Substitutions in an antibody Fv against a DUF7660 protein

The target was a bacterial DUF7660 domain-containing protein, and the sequence used may cover only one domain of it. Its site was a largely acidic surface of helices and loops that also included a group of tyrosines.

Target sequence: MNDLDLYSSETSAVKSRHDFIEFLNNLLTDYQKTGKNWENQNLRDFLEALASYAADVDGYYQNLAKAGGEEIDADTASWRVFADMLRSATVYE

Starting Fv: VH: EVQLVESGGGLVQPGGSLRLSCAASGFEFGYKAMNWVRQAPGKGLEWVGFIRNKGMGGTTEYSTSVKGRFTISRDNSKNTLYLQMNSLRAEDTAVYYCARLKNSDDDHFWGQGTLVTVSS VL: DIQMTQSPSSLSASVGDRVTITCRASSSVSYLHWYQQKPGKAPKLLIYDASNLASGVPSRFSGSGSGTDYTLTISSLQPEDFATYYCQQKKHGHITFGQGTKLEIK

Structure prediction before any mutation:
């Protein structure tokens, strides 16, 4: 399994409020079943990671565009950007 | 039981290169960020950098003292962390530790270190 | 990077003394830890997240502080406590250690 693909297909598919609700339910299920594999398993660590990643996420989108992927503006709110931040907050350091 | 074992240290001339390895066991290596920390003889601890877990695509951060010269990588299938050191300088002489450093619990783990000596 | 300044850099003390070591950050940090290191050994975690005692560490060690100012206290110094002590901060993925405090027997 390619480490770079672990979550990218999950969040890139989130385009609507409906998709975002499904994403959140899947994230909750992931926590319940394998949350011990999350780096950020408590609320404090999760919120710290969320804030930190939100400050850094433009770098991720710049790298994605350089690799020939989608051009995403971190400063334009969207369901996909929110899903990216929430998923990454589970493991970001 | 968690174990971290560094290897690959030795004597190298200035401008040379050296690759360190850290063999990890006893935990889910691919899900953990891993750090390199060094200590020059008689001096304090200095963070070298880290590599993020597979959920973050294994991205890296470096201290300003080594950025551009050192590269951290990992092979999750072998539970191994690497440090590639290029353009070595006398001030890079140190014991190099691999470490798992946690935020809000006591699951911190350190290897015993490997000595790198940069000298003519 | 956030700079961490420990005070004092070295200290001589007697068994039974109360010892206080401080760590000041150049700006607010997210996490702060204290380590003990003896010659030839890897650092050992004493206090994590400012004030929590790590497993197996004697209760004479305690930590306090928030924001930029942090303190490690040893309430009654024992012979095995002569070592070098480091604080370590983390914020936005970057880690910085204090320069260390060498604690020697008087």
């Amino acid at each position: 399994m390619n480490d770079l693909d672990l979550y990218s297909s999950e969040t890139s598919a989130v385009k609507s409020r409906h998709d975002f609700i499904e994403f959140l339910n899947n994230l909750l299920t992931d926590y319940q079943k394998t949350g011990k594999n999350w780096e950020n398993q408590n609320l404090r660590d999760f919120l710290e990671a969320l804030a930190s990643y939100a400050a850094d996420v433009d770098g991720y989108y710049q790298n994605l565009a350089k690799a020939g992927g989608e051009e995403i503006d971190a400063d334009t709110a969207s369901w996909r950007v929110f899903a990216d931040m929430l998923r990454s907050a589970t493991v970001y350091e | 039981e968690v174990q971290l074992v560094e290897s690959g240290g030795g004597l190298v001339q200035p401008g040379g290169s050296l690759r360190l390895s850290c063999a990890a066991s006893g935990f889910e290596f691919g899900y953990k960020a891993m750090n390199w920390v060094r200590q020059a003889p008689g001096k304090g601890l200095e963070w070298v950098g880290f590599i993020r877990n597979k959920g973050m695509g294994g991205t890296t951060e470096y201290s300003t003292s080594v950025k551009g010269r050192f590269t951290i990588s990992r092979d999750n299938s072998k539970n191994t962390l690497y440090l590639q050191m290029n353009s070595l300088r006398a001030e890079d002489t140190a014991v190099y530790y691999c470490a798992r450093l946690k935020n809000s619990d006591d699951d911190h783990f350190w290897g015993q270190g490997t000595l790198v000596t940069v000298s003519s | 990077d956030i700079q961490m300044t420990q005070s004092p850099s070295s200290l001589s003390a007697s068994v039974g003394d109360r010892v206080t070591i401080t760590c000041r950050a150049s700006s607010s940090v997210s996490y702060l830890h204290w380590y003990q290191q003896k010659p030839g050994k890897a650092p050992k975690l004493l206090i994590y997240d400012a004030s929590n005692l790590a497993s197996g560490v004697p209760s004479r060690f305690s930590g306090s502080g928030s924001g930029t100012d942090y303190t490690l206290t040893i309430s009654s110094l024992q012979p095995e406590d002569f070592a070098t002590y480091y604080c370590q901060q983390k914020k936005h993925g970057h880690i910085t250690f204090g320069q260390g405090t060498k604690l020697e027997i008087k």

All structures and binding outcomes here were predictions from modeled interfaces, not measurements. The prefixes H: and L: mark the binder's heavy and light chains, target residues have no prefix, and numbering is sequential along each chain.

In the starting model, CDR-H2 lay against Tyr53, Ser88, Val91 and Tyr92, while the light chain and CDR-H3 met a helix carrying Arg44, Asp45 and Glu48. H:Arg100 and L:Lys90 formed salt bridges with Glu93.

1. The first mutant changed L:Ser30 to Arg in CDR-L1 and L:Asp49 to Pro in CDR-L2. The serine had hydrogen-bonded to Glu48 and, through its backbone, to Arg44, while the aspartate had formed a salt bridge with Arg44. Predicted binding was greatly reduced relative to the start. No reliable pose emerged. Losing the charge partner of Arg44 may have hurt, but the substitutions were not separated.

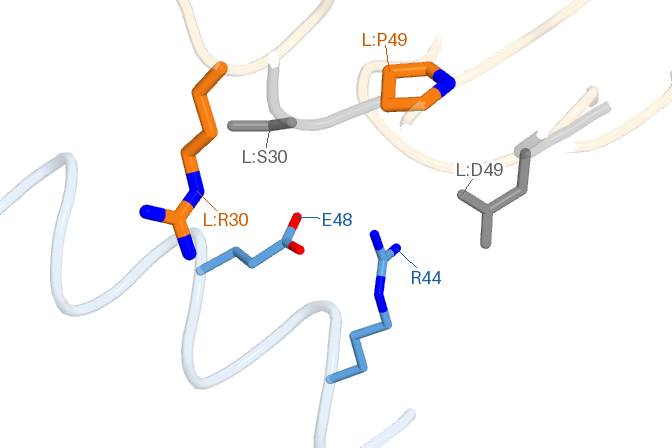
L:Ser30 to Arg and L:Asp49 to Pro near Arg44 and Glu48, with old side chains gray, new ones orange and target residues blue. In every panel, a dashed line is a polar contact in that particular model; the text follows the consensus of the predictions, so the two can differ.

2. In CDR-H3, H:Ser104 was changed to Met, removing a hydroxyl from a residue that had hydrogen-bonded to Asn42 and Asp45. The predicted effect was negative. The complex was too uncertain for its contacts to be read, though a long, nonpolar side chain seemed a poor match for these polar partners.

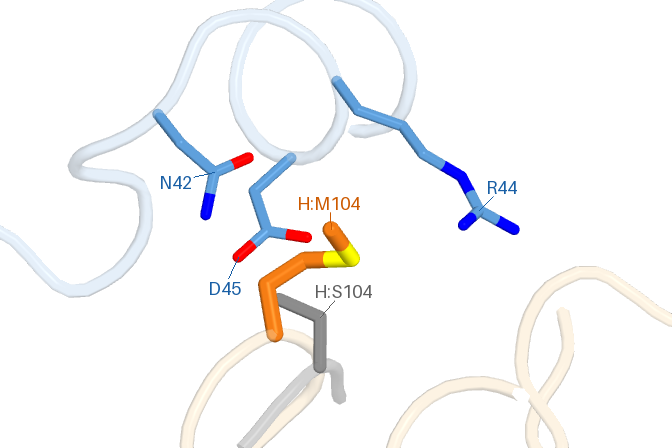
H:Ser104 to Met, with Asn42, Arg44 and Asp45.

3. H:Ser104 to Leu put a branched hydrocarbon in place of the same partner of Asn42 and Asp45. Predicted binding was sharply reduced. Again the binder could not be placed with confidence. Leucine's side chain cannot form hydrogen bonds, and its bulk may have crowded Asp45.

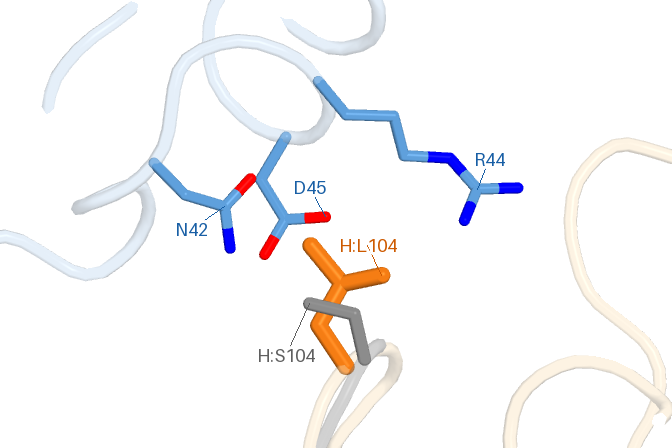
H:Ser104 to Leu, laid onto the earlier design's pose beside Asn42, Arg44 and Asp45.

4. This mutant combined L:Tyr31 to Lys with L:Asp49 to Ser. The CDR-L1 tyrosine had rested against Arg44 and Glu48 and hydrogen-bonded to Asp45, and the aspartate had paired with Arg44. The predicted effect was negative. The lysine only grazed Glu48 and Ser52, the serine found no stable partner, and L:Ser30 lost its backbone bond to Arg44. Together, the substitutions appeared to loosen the hold on that arginine.

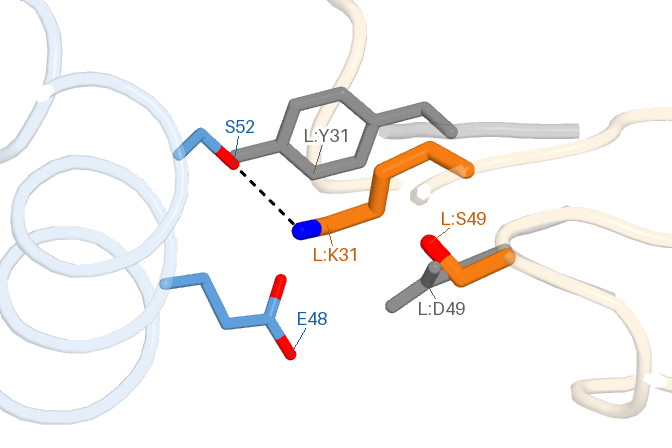
L:Tyr31 to Lys and L:Asp49 to Ser near Glu48 and Ser52, with the old binder laid onto the new pose.

5. H:Lys102 to Asn replaced a CDR-H3 residue that had only brushed Glu39. Predicted binding was reduced. The asparagine bonded to the Glu39 backbone and CDR-H1 gained contacts with Lys36, Asn37 and Glu39, but H:Ser104 lost its bonds to Asn42 and Asp45. That loss, or the removal of a positive charge near an acidic surface, probably outweighed the gains.

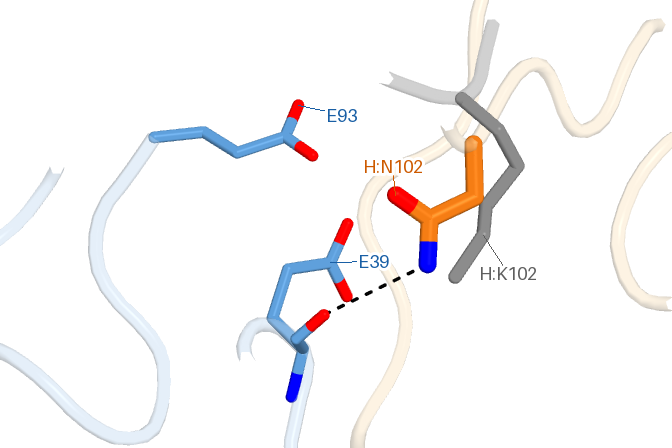
H:Lys102 to Asn, with Glu39 and Glu93.

6. L:Ser30 to Thr added a methyl group to the residue bonded to Arg44 and Glu48. Predicted binding was essentially unchanged, and the start remained the best design so far. Threonine made the same contacts, presumably because it kept a small side chain with a hydroxyl. Elsewhere, H:Tyr31 lost touch with Asn37.

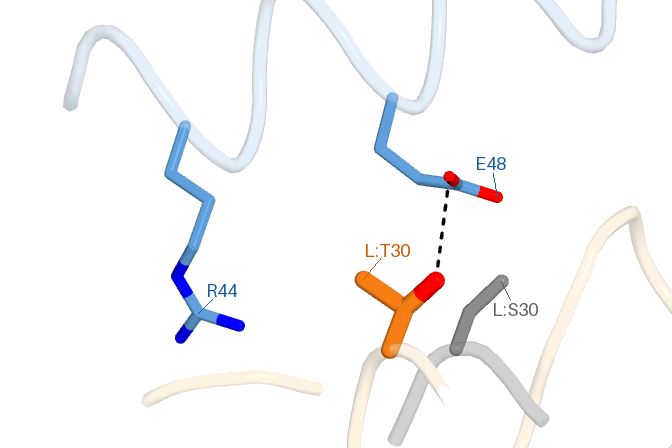
L:Ser30 to Thr beside Arg44 and Glu48.

7. H:Ser104 to Thr was paired with L:Tyr31 to Ala. Both old residues had hydrogen-bonded to Asp45, with the serine also reaching Asn42 and the tyrosine lying against Arg44 and Glu48. The predicted effect was negative. The pose shifted, leaving the threonine skimming the helix and the alanine without lasting contact. H:Lys102 and H:Asn103 found new partners, but CDR-H2 lost packing against Asp3, Tyr53 and Tyr92, suggesting that the disturbance spread across the interface.

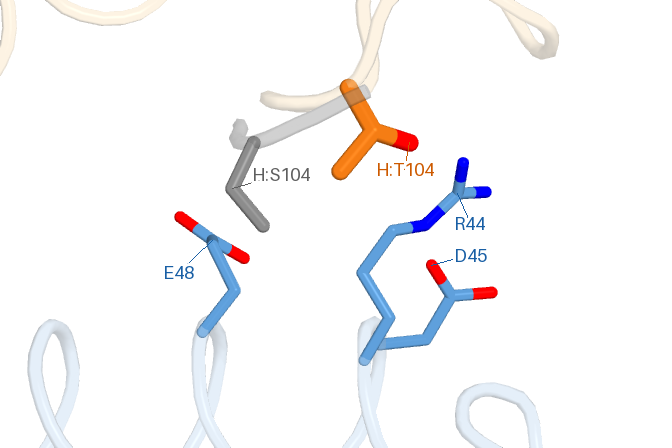
H:Ser104 to Thr near Arg44, Asp45 and Glu48, with the old binder laid onto the new pose.

8. H:Leu101 to Tyr in CDR-H3 came with L:Gly93 to Lys in CDR-L3. Each old residue had made only glancing contact with Glu93. Predicted binding was improved, and both substitutions were carried forward. The lysine formed a salt bridge with Asp56, whereas the tyrosine just reached Glu39. At Glu93, a bond from the H:Ala33 backbone appeared and packing by H:Phe50 was lost. The new charge pair was a plausible cause, although neither substitution was tested alone.

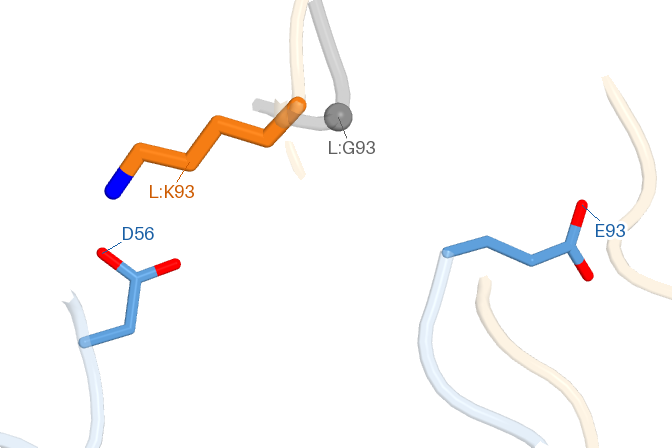
L:Gly93 to Lys, with target Asp56 and Glu93.

9. The next mutant changed H:Ala33 to Ser in CDR-H1 and H:Gly55 to Ala in CDR-H2. H:Ala33 had held Glu93 by packing and a backbone hydrogen bond, and the glycine had lightly touched Tyr7 and Val91. The predicted effect was about neutral, and neither substitution was kept. The serine made little contact with Glu93, while the new alanine settled against Asp3 and Val91 and L:His92 rearranged its contacts. Gains and losses may have canceled.

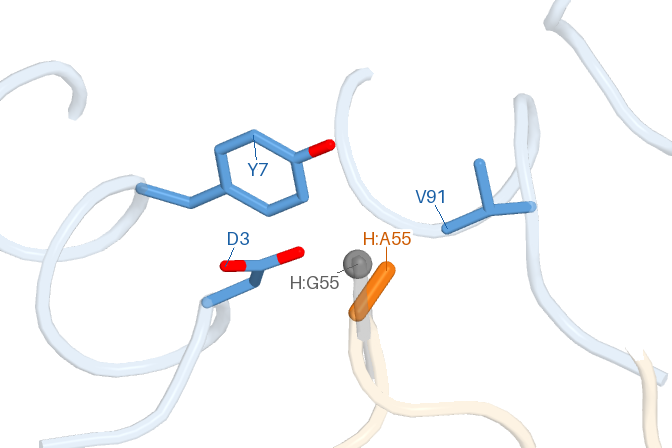
H:Gly55 to Ala among Asp3, Tyr7 and Val91.

10. H:Tyr31 to Asp replaced a CDR-H1 ring that had leaned on Asn37. The predicted effect was positive, and this mutant became the best design so far, retaining H:Tyr101 and L:Lys93. The aspartate made only marginal contact with Glu39, itself acidic, so the contacts did not explain the gain.

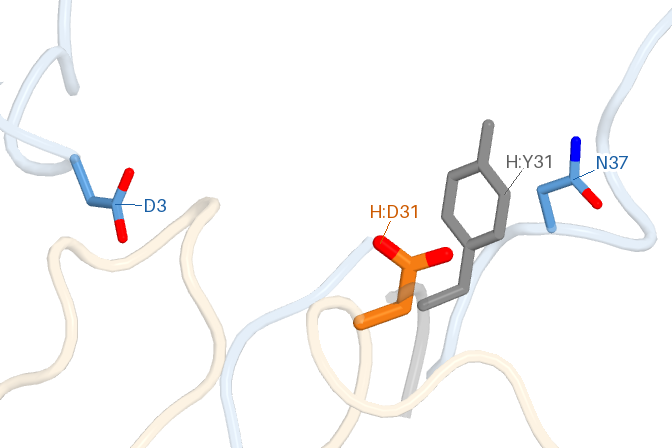
H:Tyr31 to Asp, with Asp3 and Asn37.

11. H:Met56 to Asn altered the CDR-H2 residue that now nestled among Leu6, Tyr53, Tyr60, Ser88, Val91 and Tyr92. Predicted binding was greatly reduced. Asparagine hydrogen-bonded to Ser88 and the Val91 backbone but packed only against Val91 and Tyr92, and H:Thr59 lost its hold on Tyr60. The new polar bonds apparently could not replace methionine's reach across this mostly hydrophobic patch.

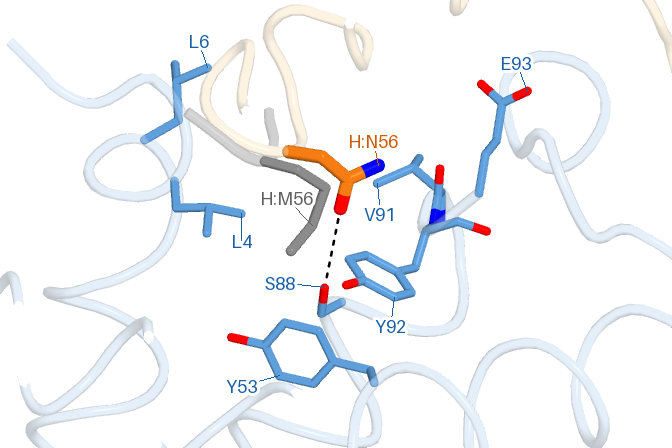
H:Met56 to Asn, with nearby residues including Leu6, Tyr53, Ser88, Val91 and Tyr92.

12. H:Met56 to Glu put a charge where methionine had met the same tyrosine-rich patch. The predicted effect was strongly negative. Glutamate bonded to Ser88, but its packing likewise shrank to Val91 and Tyr92. The H:Thr59 contacts with Tyr60 and the L:Lys93 salt bridge with Asp56 disappeared. Lost nonpolar contact was again the likely cause, perhaps compounded by partial burial of a carboxylate.

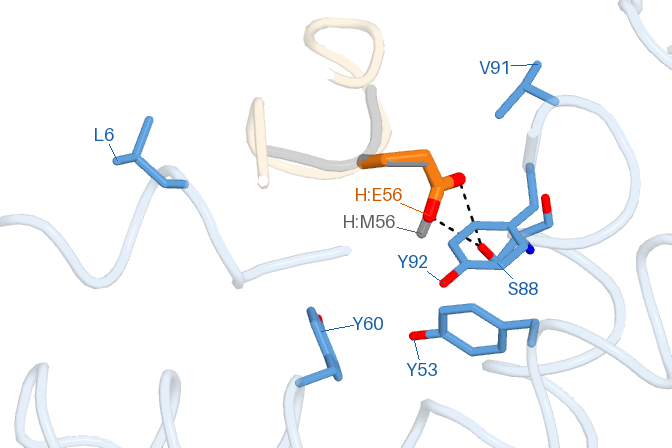
H:Met56 to Glu among Leu6, Tyr53, Tyr60, Ser88, Val91 and Tyr92.

13. H:Tyr101 to His changed a residue that only grazed Glu93 in the best design so far. Predicted binding was reduced. Histidine had no persistent target contact. Although H:Lys102 and H:Asn103 gained hydrogen bonds, H:Asp107 came close to the like-charged Glu39, and H:Met56 and H:Thr59 parted from Tyr60. The position may therefore have acted indirectly, through the shape of CDR-H3.

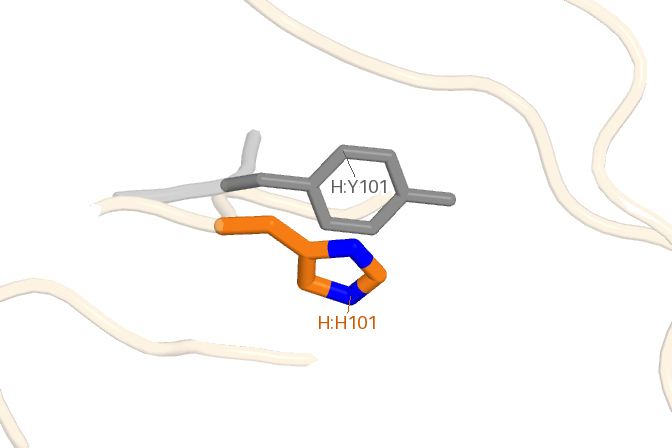
H:Tyr101 to His, with no target residue near enough to draw.

14. L:Tyr31 to Leu removed the ring that lay against Arg44 and Glu48 and the hydroxyl that bonded to Asp45. The predicted effect was large and negative. Leucine scarcely reached Arg44. H:Ser104 and L:Lys90 picked up polar contacts, but H:Ala33 let go of Glu93 and H:Asn53 lost its bond to Val91. Hydrophobic bulk alone seemed insufficient against this charged helix.

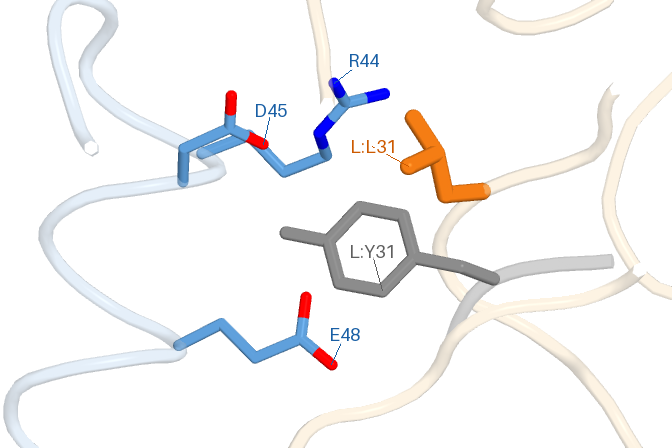
L:Tyr31 to Leu beside Arg44, Asp45 and Glu48.

15. In CDR-H2, H:Lys54 to Tyr replaced a side chain that had rested on Asp3. Predicted binding was reduced. The tyrosine lay against Leu6 instead, and H:Met56 and H:Thr59 lost contact with Tyr60. A flexible, positive side chain probably suited the acidic Asp3 better, and the ring may have displaced the loop.

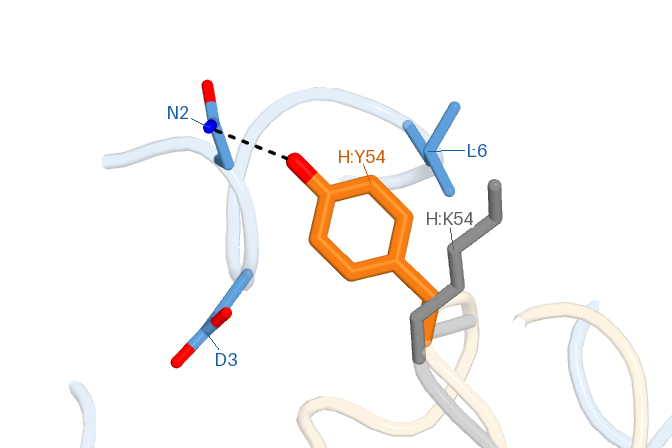
H:Lys54 to Tyr near Asn2, Asp3 and Leu6.

16. H:Ala33 to Lys lengthened a residue that packed against Glu93 and bonded to it through the backbone. The predicted effect was negative. Lysine still touched Glu93 and hydrogen-bonded to that residue's backbone, but formed no salt bridge, and the Tyr60 contacts were again lost. The longer side chain may have fitted only at the expense of CDR-H2 packing.

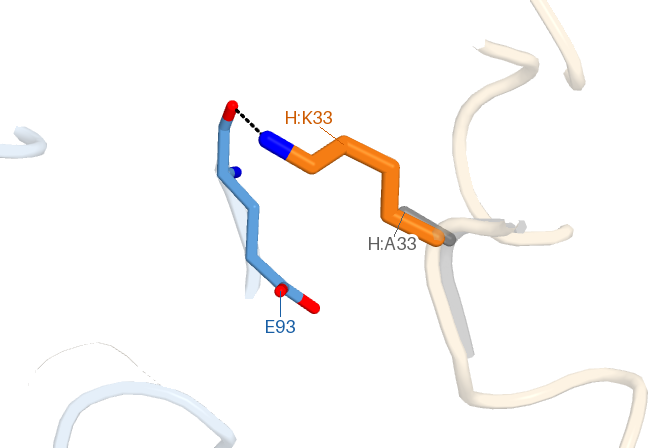
H:Ala33 to Lys beside Glu93.

17. H:Ala33 to Arg was combined with H:Ser104 to His, replacing partners of Glu93 and Asp45, respectively. Predicted binding was greatly reduced. Arginine bonded to the Glu93 backbone, while histidine bonded to the Glu39 backbone and lay against Asp45 without hydrogen-bonding to it. H:Lys32 lost a salt bridge with Glu39, H:Asn53 its bond to Val91, and H:Met56 its contact with Tyr60. Added bulk at either position could have been responsible.

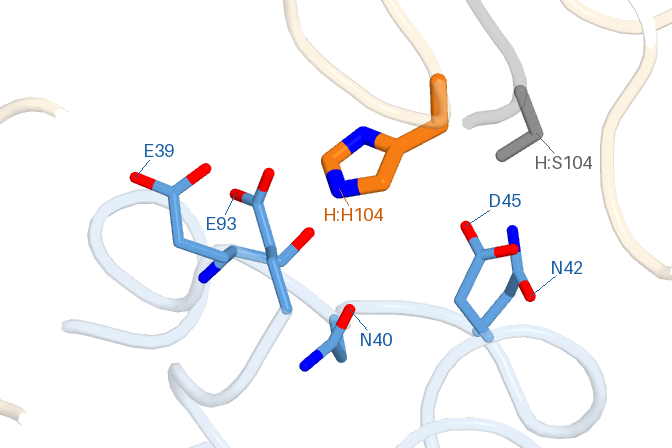
H:Ser104 to His, with Glu39, Asn40, Asn42, Asp45 and Glu93.

The best design overall was mutant 10, carrying H:Tyr31 to Asp, H:Leu101 to Tyr and L:Gly93 to Lys. Its predicted binding was greatly improved over the start, and its interface was modeled with moderate confidence.

Final Fv: VH: EVQLVESGGGLVQPGGSLRLSCAASGFEFGDKAMNWVRQAPGKGLEWVGFIRNKGMGGTTEYSTSVKGRFTISRDNSKNTLYLQMNSLRAEDTAVYYCARYKNSDDDHFWGQGTLVTVSS VL: DIQMTQSPSSLSASVGDRVTITCRASSSVSYLHWYQQKPGKAPKLLIYDASNLASGVPSRFSGSGSGTDYTLTISSLQPEDFATYYCQQKKHKHITFGQGTKLEIK

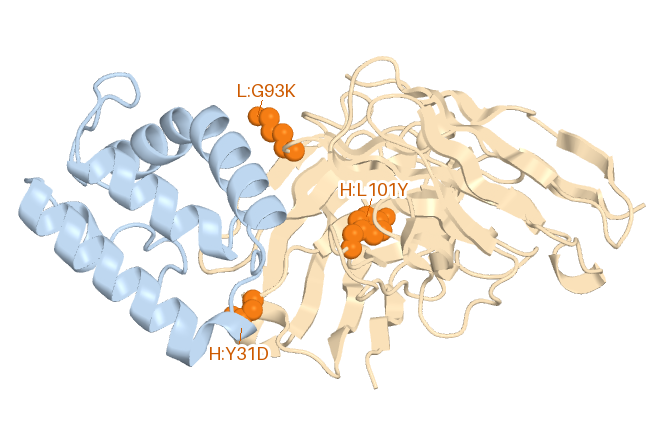
The final complex, with the target pale blue, the binder pale orange and the side chains that differ from the start as orange spheres.

Against this target, the predictions favored a long, nonpolar side chain at H:Met56 for the patch around Tyr53, Tyr60 and Val91, and a hydroxyl-bearing aromatic ring at L:Tyr31 for Arg44, Asp45 and Glu48. Small polar residues suited the same helix, with serine preferred at H:Ser104 and either serine or threonine at L:Ser30. L:Asp49 supplied a charge partner for Arg44, though it was never changed alone.

The predictions also favored lysines facing acidic residues: H:Lys54 at Asp3, H:Lys102 at Glu39 and, introduced together with H:Tyr101, L:Lys93 at Asp56. H:Asp31 was preferred to tyrosine and H:Tyr101 to histidine, despite little direct contact. The changes to avoid were polar replacements for H:Met56, loss of the L:Tyr31 ring, and bulky residues at H:Ser104 or H:Ala33. New hydrogen bonds did not rescue predicted binding when CDR-H2 lost its contact with Tyr60.